# Designing a minibinder against a HepT-like protein

The target is a HepT-like domain-containing protein from Spirochaetota.

Target sequence: MSAREEAALLVTEIRRSLAVLDRIELFYDEHAAPGESDEQRTTTRAIVIAETLVNYYTCLETVFFRISQYFENHLASDRSHTDLLDRMVLSIPNTRPRVIGDATHHALRELLRFRHFKRYYFEFDYDWDRLDFLRKKLSDARGSVRAELDAFIVALEAIAADS

Starting binder: DDEFDKLIDEFRRLVKKLANGNLDPDEFRKVMKELSEVMDKLYDLTDDISSNSDKFKELFDAYQAFQDVFLEAFEAFRKRR

Backbone model:
């Protein structure tokens, strides 16, 4: 398979994941975004918010995974298994530009941390202050991540065209 | 690997339970708890697996199917409330 064909496949997979992200964002706006009264702060609503936050991050993680697989497949094995999100802020010389900016990375890191700690919330006893904090982080990431990924796709297509 | 296959089958079974759409709030919470536990175990099994694993791809495919079902199941649940 040619470099151009491989890049086109990667772009297709990224765009498919971004279409899924669009659906998660619509669901979030309808069912999980801030604005509820204190009476509406039920356990069921907290579950929906928490799962939507995790779904948002996990969808982006699949994008980052496919980018890493395309560009970084030849890295040493001990480095290929660590800190996928952290690698997306790095420009890798002669390989690929950075995928996301520092502000996006900061916001997404908090969502990833929540996914790791979510397993410790026995009986879905989520802290509403924590959920509000994470809702803000999702809002921060939404403000920038789409433009950053669009720019990355343009760069990817340019790299493949020069092959 | 038998453990991964069993967990993926259980995950898909729970997703189908959501898709049937007639869960009361307690049943919804129970299914979401079971899904969360299965997903945690799947992540623990795949945390160190390289990018070339067919199992990692299978997990992502199952998760995308869950996202679709979750959206539809919640809409049905919301209309009853």
């Amino acid at each position: 398979m040619s470099a151009r064909e491989e890049a086109a496949l990667l772009v297709t997979e990224i765009r498919r994941s971004l279409a899924v992200l669009d659906r998660i964002e619509l669901f979030y706006d309808e069912h999980a975004a801030p604005g509820e009264s204190d009476e509406q702060r039920t356990t069921t609503r907290a579950i929906v918010i928490a799962e939507t936050l995790v779904n948002y991050y996990t969808c982006l993680e699949t994008v980052f995974f496919r980018i890493s697989q395309y560009f970084e497949n030849h890295l040493a094995s001990d480095r290929s298994h660590t800190d996928l999100l952290d690698r997306m802020v790095l420009s890798i010389p002669n390989t690929r530009p950075r995928v996301i900016g520092d502000a996006t990375h900061h916001a997404l890191r908090e969502l990833l941390r929540f996914r790791h700690f979510k397993r410790y919330y026995f009986e879905f006893d989520y802290d509403w202050d924590r959920l509000d904090f994470l809702r803000k982080k999702l809002s921060d990431a939404r403000g920038s991540v789409r433009a950053e990924l669009d720019a990355f796709i343009v760069a990817l297509e340019a790299i493949a065209a020069d092959s | 690997d038998d453990e991964f296959d069993k967990l993926i089958d259980e995950f898909r079974r729970l997703v189908k339970k959501l898709a049937n759409g007639n869960l009361d709030p307690d049943e919804f919470r129970k299914v979401m708890k079971e899904l969360s536990e299965v997903m945690d175990k799947l992540y623990d099994l795949t945390d160190d697996i390289s990018s070339n694993s067919d199992k990692f791809k299978e997990l992502f495919d199952a998760y995308q199917a869950f996202q679709d079902v979750f959206l539809e199941a919640f809409e049905a649940f919301r209309k009853r409330r």

None of these binders has been made or tested, so every structure and binding effect here is a prediction.

## Lys33 to Arg, Phe60 to Gln and Phe70 to Arg

Q: If the binder's Lys33 to Arg, Phe60 to Gln and Phe70 to Arg are the only differences from the parent sequence (the best so far), does predicted binding stay the same?

A: No, it decreases, and no reliable complex emerges. In the parent, Lys33 touches target Phe124, Phe60 meets target Thr62 and Phe65, and Phe70 lies against target Phe27, Val48 and Glu51. Trading aromatic rings for polar groups may be costly, but this design cannot separate the substitutions.

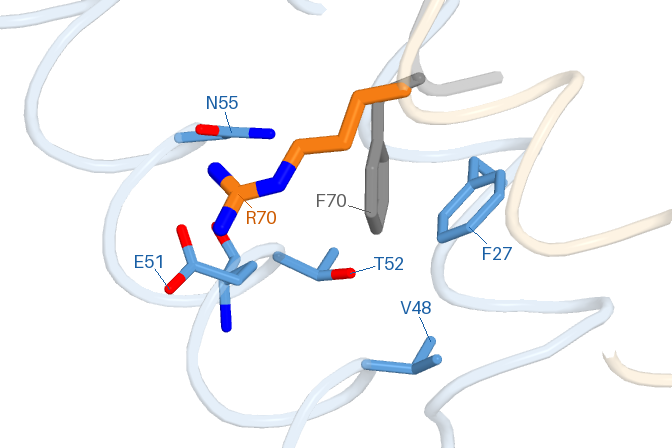
Phe70 to Arg, overlaid on the parent's pose near target Phe27, Val48 and Glu51, with the old side chain gray, the new one orange and target residues blue. Here and below, any dashes link polar atoms that lie close in one sampled model; only those that persist from model to model count as bonds in the text.

## Glu75 to Leu

Q: Does Glu75 to Leu raise, lower or preserve predicted binding?

A: It lowers it, leaving the binder's placement uncertain. Glu75, on the binder's third helix, hydrogen-bonds to target His31. Leucine's side chain cannot, which may explain the loss.

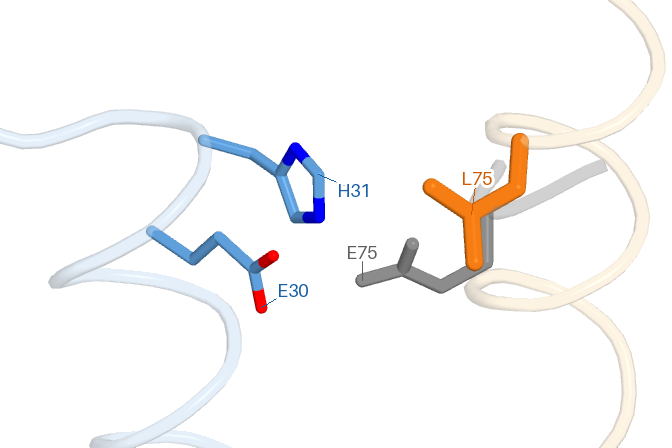
Glu75 to Leu, beside target Glu30 and His31.

## Arg29 to Leu

Q: Is the binder predicted to be worse than the parent sequence after Arg29 to Leu?

A: No, it binds about the same. On the binder's second helix, Arg29 rests against target Ile47, whereas leucine meets target Val48. One greasy contact replaces another, suggesting that the charge is dispensable. The parent stays.

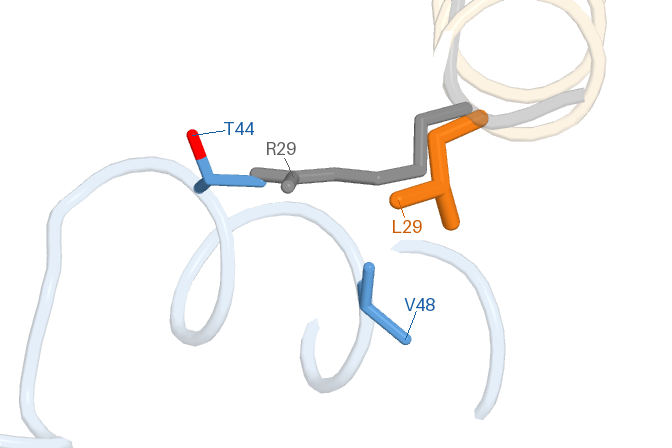
Arg29 to Leu near target Thr44 and Val48, with the parent overlaid on the new pose.

## Phe70 to His

Q: With Phe70 to His as the only change, would predicted binding hold steady?

A: No, it falls, with no dependable pose. Histidine keeps a ring but is smaller and more polar, probably a poor match for target Phe27 and Val48.

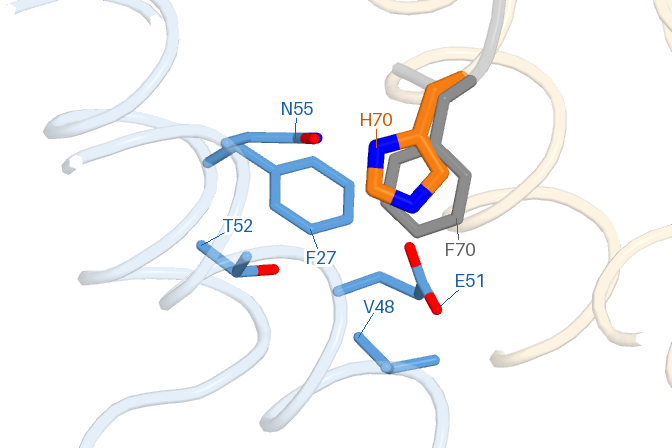
Phe70 to His, overlaid on the parent's pose near target Phe27, Val48 and Glu51.

## Lys33 to Arg

Q: Does Lys33 to Arg alone strengthen, weaken or preserve modelled binding?

A: It preserves it. Both long, positive side chains lean on target Phe124, and the parent keeps lysine. The first design's loss therefore probably comes from position 60, position 70 or both.

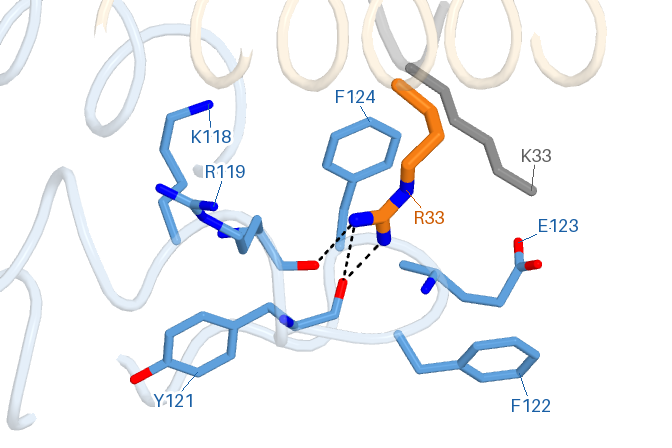
Lys33 to Arg, near target Phe122, Glu123 and Phe124.

## Asp40 to Glu and Gln67 to Asn

Q: Do Asp40 to Glu and Gln67 to Asn leave the binder with worse predicted binding?

A: No, it binds better, and this design becomes the parent sequence. Glu40, on the second helix, keeps aspartate's contact with the oppositely charged target Arg119. Asn67, on the third, still touches target Ile24 and adds a hydrogen bond to target Asn55. That bond may help, though neither substitution is tested alone.

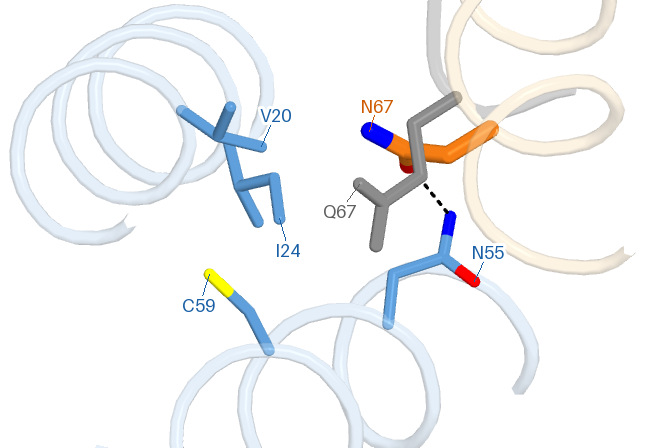
Gln67 to Asn, with target Ile24 and Asn55.

## Leu71 to Asn

Q: If Leu71 to Asn is the sole difference from the parent sequence, is predicted binding unchanged?

A: No, it drops sharply, and the complex becomes uncertain. Leu71 lies against target Arg23 and Phe27. Asparagine may put its polar amide too near the backbone to offer that aromatic ring much surface.

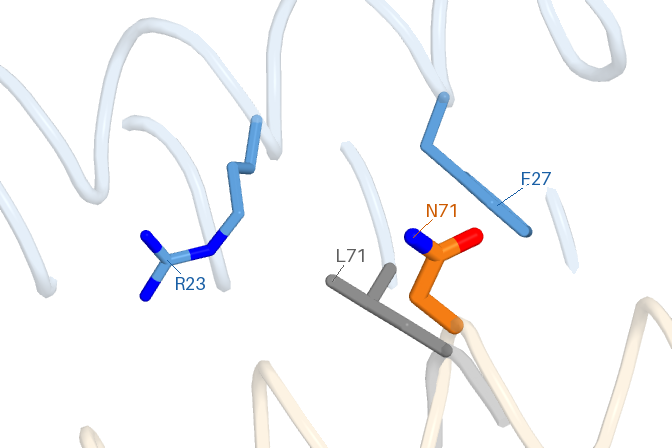
Leu71 to Asn, beside target Arg23 and Phe27.

## Met32 to Ile

Q: Does Met32 to Ile raise, lower or preserve computed binding?

A: It lowers it. Met32 reaches from the second helix to target Ile47, Glu51 and Phe122. Isoleucine misses Phe122, and neighboring binder residue Lys33 loses it too. Methionine's longer, unbranched chain seems to fit better.

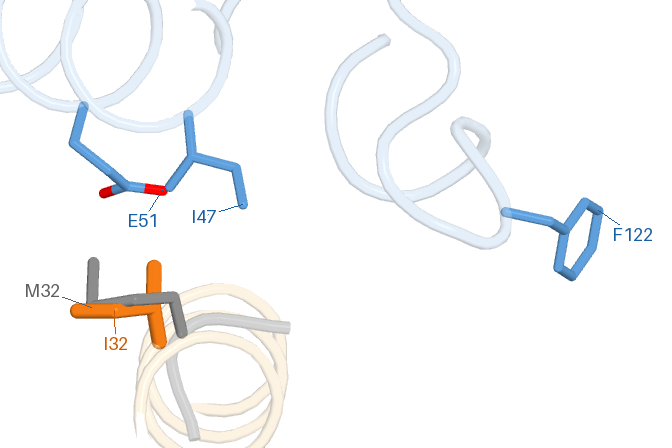
Met32 to Ile, among target Ile47, Glu51 and Phe122.

## Ser53 to Asn, Phe60 to Gly and Phe74 to Thr

Q: Is the binder expected to be worse after Ser53 to Asn, Phe60 to Gly and Phe74 to Thr?

A: Yes, it binds worse. Position 53 only grazes target Phe65 and Gln69 either way. Gly60 gives up phenylalanine's contacts with target Thr58, Glu61, Thr62 and Phe65, while Thr74 keeps target Phe27 and Val48 but loses His31. Reduced packing is a plausible cause, though no single substitution can be blamed.

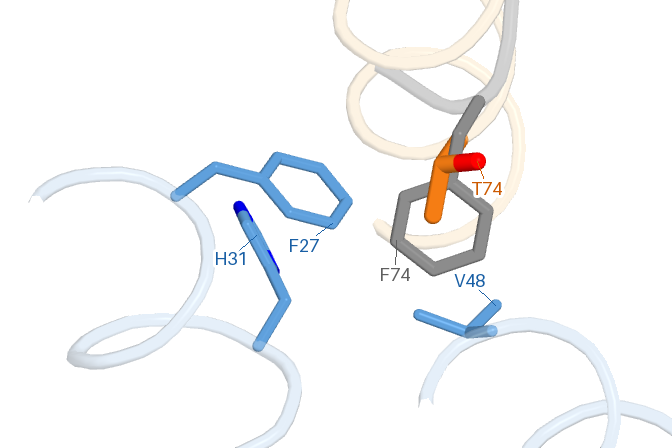
Phe74 to Thr, with target Phe27, His31 and Val48.

## Phe70 to Tyr

Q: Would predicted binding stay the same with only Phe70 to Tyr?

A: No, it decreases greatly, and no trustworthy pose remains. Phe70 sits against target Phe27 and Glu51 in this parent, and tyrosine adds only a hydroxyl. Together with the histidine result, this suggests a snug site that dislikes polar atoms on the ring.

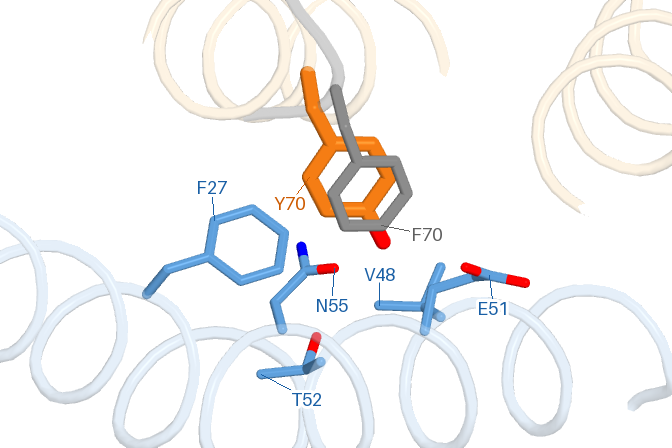
Phe70 to Tyr, near target Phe27, Val48 and Glu51.

## Asp47 to Glu

Q: Does Asp47 to Glu improve, reduce or preserve predicted binding?

A: It reduces it. Asp47, on the second helix, touches target Ser80, whereas glutamate only brushes target His116. Binder residues Ile49 and Lys57 also lose target Leu84 and Phe65, respectively. The charge is unchanged, so the extra length is the likely problem.

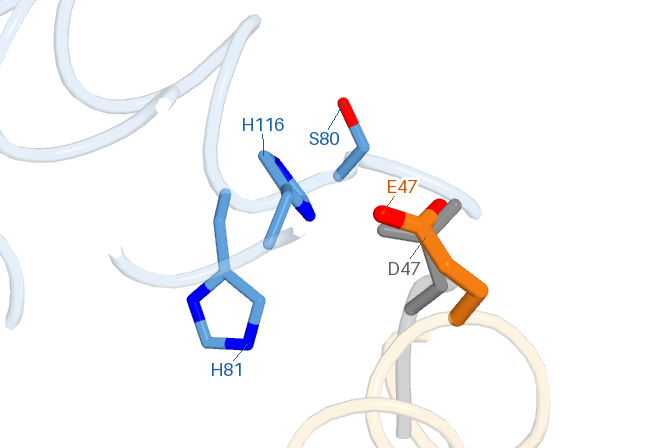
Asp47 to Glu, near target Ser80, His81 and His116.

## Ser50 to Ala

Q: Does Ser50 to Ala make this a worse binder in the predictions?

A: Yes, far worse, with no convincing placement. Ser50 makes only glancing contact with target Ser77, so the contacts don't explain the drop. Its hydroxyl might help stabilize the start of the binder's third helix, but that is a guess.

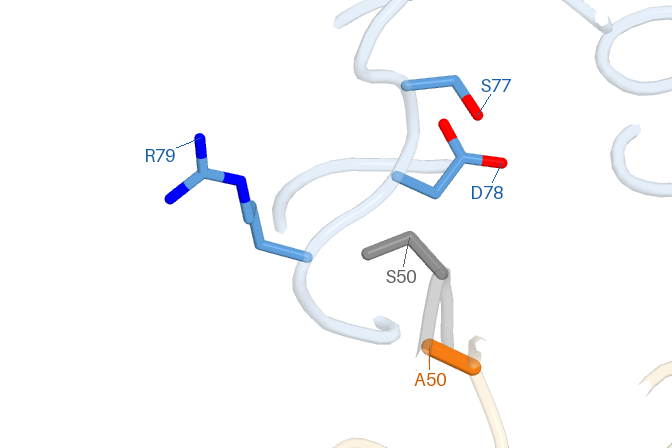
Ser50 to Ala, overlaid on the parent's pose near target Ser77, Asp78 and Arg79.

## Arg29 to Ala

Q: If Arg29 to Ala is the only change, is modelled binding the same?

A: No, it decreases. Arg29 lies along target Thr43 and Ile47, while alanine hardly reaches Ile47. Binder Arg78 also loses a salt bridge to target Glu30. Since leucine is tolerated here, side-chain bulk appears to matter more than charge.

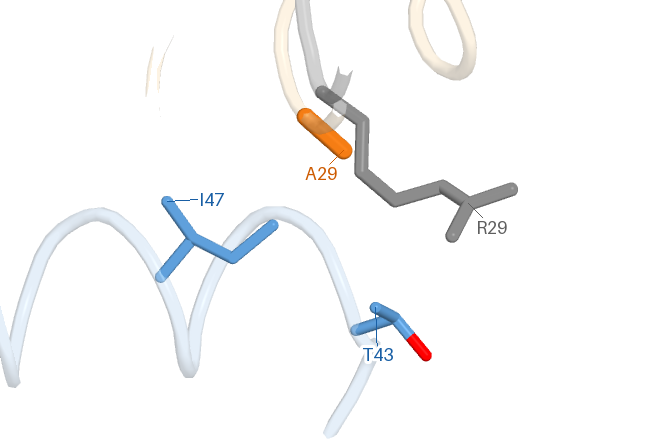
Arg29 to Ala, beside target Thr43 and Ile47.

## Tyr43 to Glu

Q: Does Tyr43 to Glu raise, lower or preserve expected binding?

A: It lowers it greatly, and the pose is no longer reliable. Tyr43, on the second helix, nestles against target His81 and Arg115 and hydrogen-bonds to the latter. Glutamate could in principle pair with the arginine, but probably cannot replace the ring's broad surface.

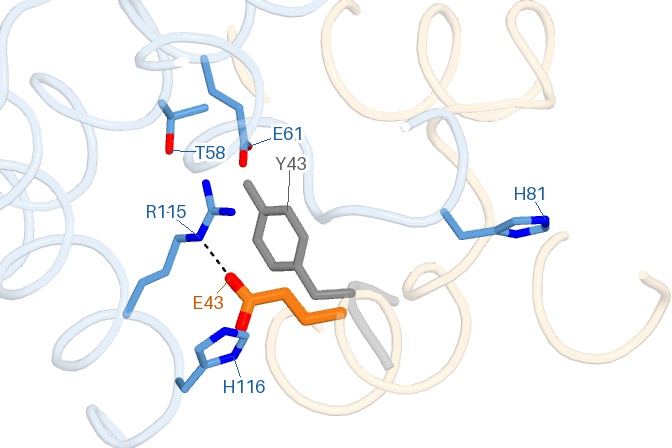
Tyr43 to Glu, near target Glu61, His81 and Arg115.

## Phe56 to Tyr

Q: Is predicted binding worse than the parent's after Phe56 to Tyr?

A: No, it is better, and this design becomes the parent sequence. The ring, on the third helix, still meets target Phe65 and His81, and tyrosine adds hydrogen bonds to target Glu61 and His81. Unlike at position 70, the hydroxyl finds polar partners at no apparent cost to packing.

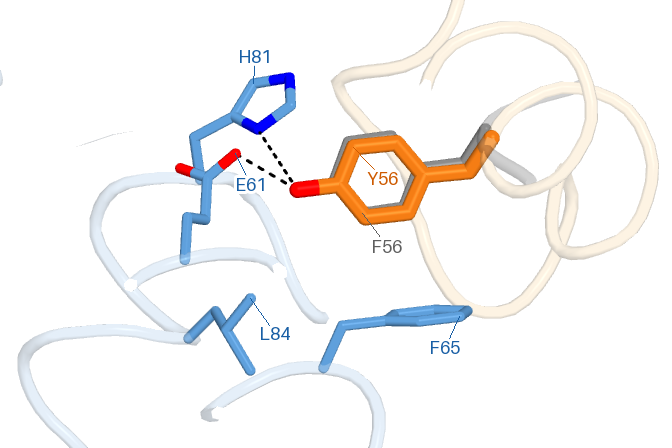
Phe56 to Tyr, among target Glu61, Phe65 and His81.

## Phe74 to Leu

Q: With Phe74 to Leu as the only difference, would computed binding be unchanged?

A: No, it falls steeply. Phe74 spans target Phe27, His31 and Val48, but leucine retains only Phe27. A new hydrogen bond from binder Arg78 to target His31 does not compensate. Threonine also covers less of this patch, so a broad ring seems to suit it.

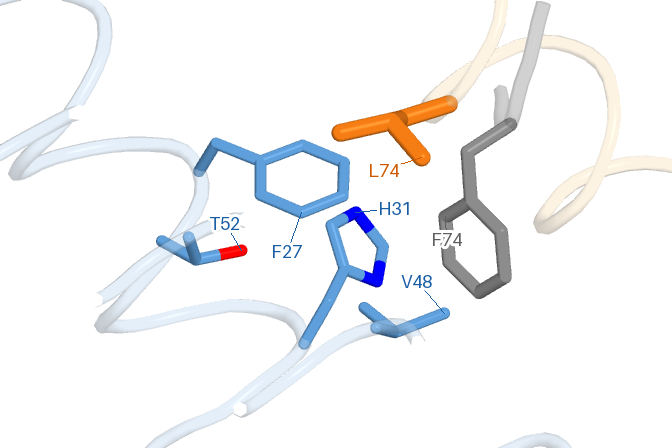
Phe74 to Leu, with target Phe27, His31 and Val48.

## Met32 to Val and Tyr43 to Arg

Q: Do Met32 to Val and Tyr43 to Arg raise, lower or preserve predicted binding?

A: They lower it greatly, leaving no credible complex. Valine is short and branched where methionine reaches target Ile47 and Glu51. Arginine removes the ring lying against target His81 and Arg115 and may repel the latter. Either substitution could be responsible.

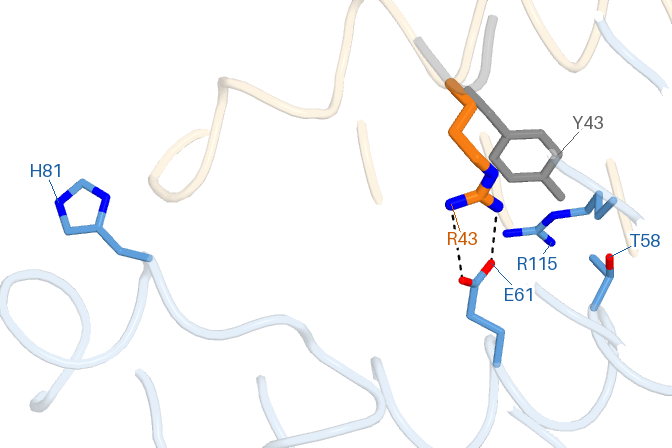
Tyr43 to Arg, near target Glu61, His81 and Arg115.

## Arg29 to Lys, Phe60 to Ile and Leu71 to Gln

Q: Is the binder predicted to be worse after Arg29 to Lys, Phe60 to Ile and Leu71 to Gln?

A: No, it binds better, and all three substitutions are kept. Lys29 still touches target Thr43 and Ile47 but loses a hydrogen bond to Thr44. Ile60 holds target Thr62 and Phe65 while releasing Glu61. Gln71 loses target Arg23 but keeps Phe27, perhaps because it is longer than asparagine.

Binder Tyr43 and Tyr56 also lose hydrogen bonds to target Arg115 and His81, respectively. These contacts don't explain the gain, and no substitution can take the credit alone.

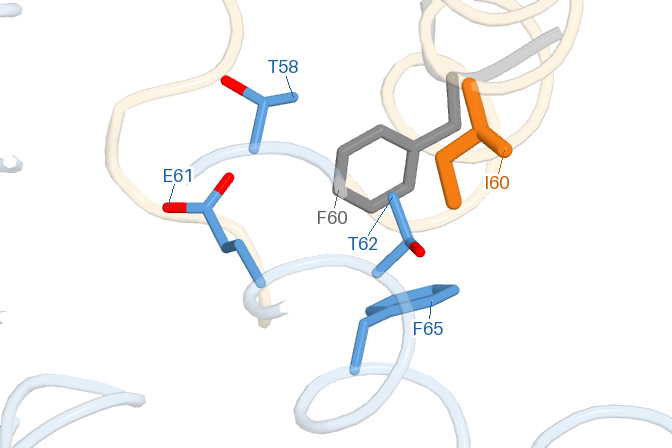
Phe60 to Ile, near target Glu61, Thr62 and Phe65.

## The resulting binder

That design is the best overall, with a confidently modelled interface and far better predicted binding than the start. It carries Arg29 to Lys, Asp40 to Glu, Phe56 to Tyr, Phe60 to Ile, Gln67 to Asn and Leu71 to Gln.

Final binder: DDEFDKLIDEFRRLVKKLANGNLDPDEFKKVMKELSEVMEKLYDLTDDISSNSDKYKELIDAYQAFNDVFQEAFEAFRKRR

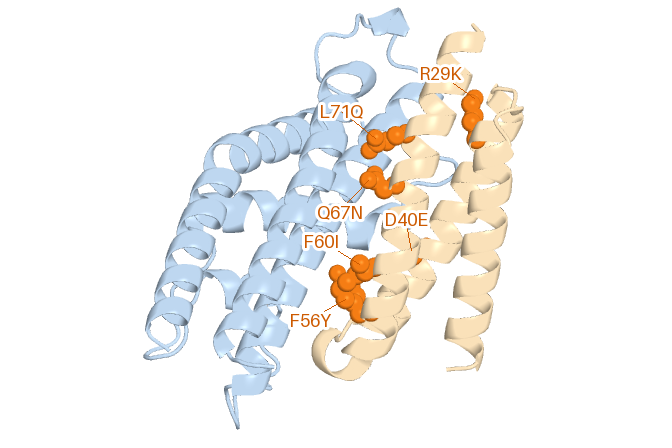
The whole final complex, with the target pale blue, the binder pale orange and side chains that differ from the start as orange spheres.

## What this target wants

The predictions favor phenylalanines at binder positions 70 and 74, covering the target patch around Phe27 and Val48. They also favor tyrosine at 43 against target Arg115, methionine at 32 against target Ile47 and Glu51, and tyrosine at 56, whose ring meets target Phe65 while its hydroxyl bonds to Glu61.

Binder position 29 appears to need some bulk, charged or not. Position 60 accepts phenylalanine or isoleucine, and position 71 leucine or glutamine, although the latter option in each case is seen only in combination. Glu40 and Asn67, favored as a pair, form a salt bridge with target Arg119 and a hydrogen bond with target Asn55, respectively.

In the binder, the predictions argue against polar rings at 70, smaller side chains at 74, charges at 43, branched residues at 32, alanine at 29 and asparagine at 71. They also favor leaving Asp47, Ser50 and Glu75 in place, modest as their contacts look.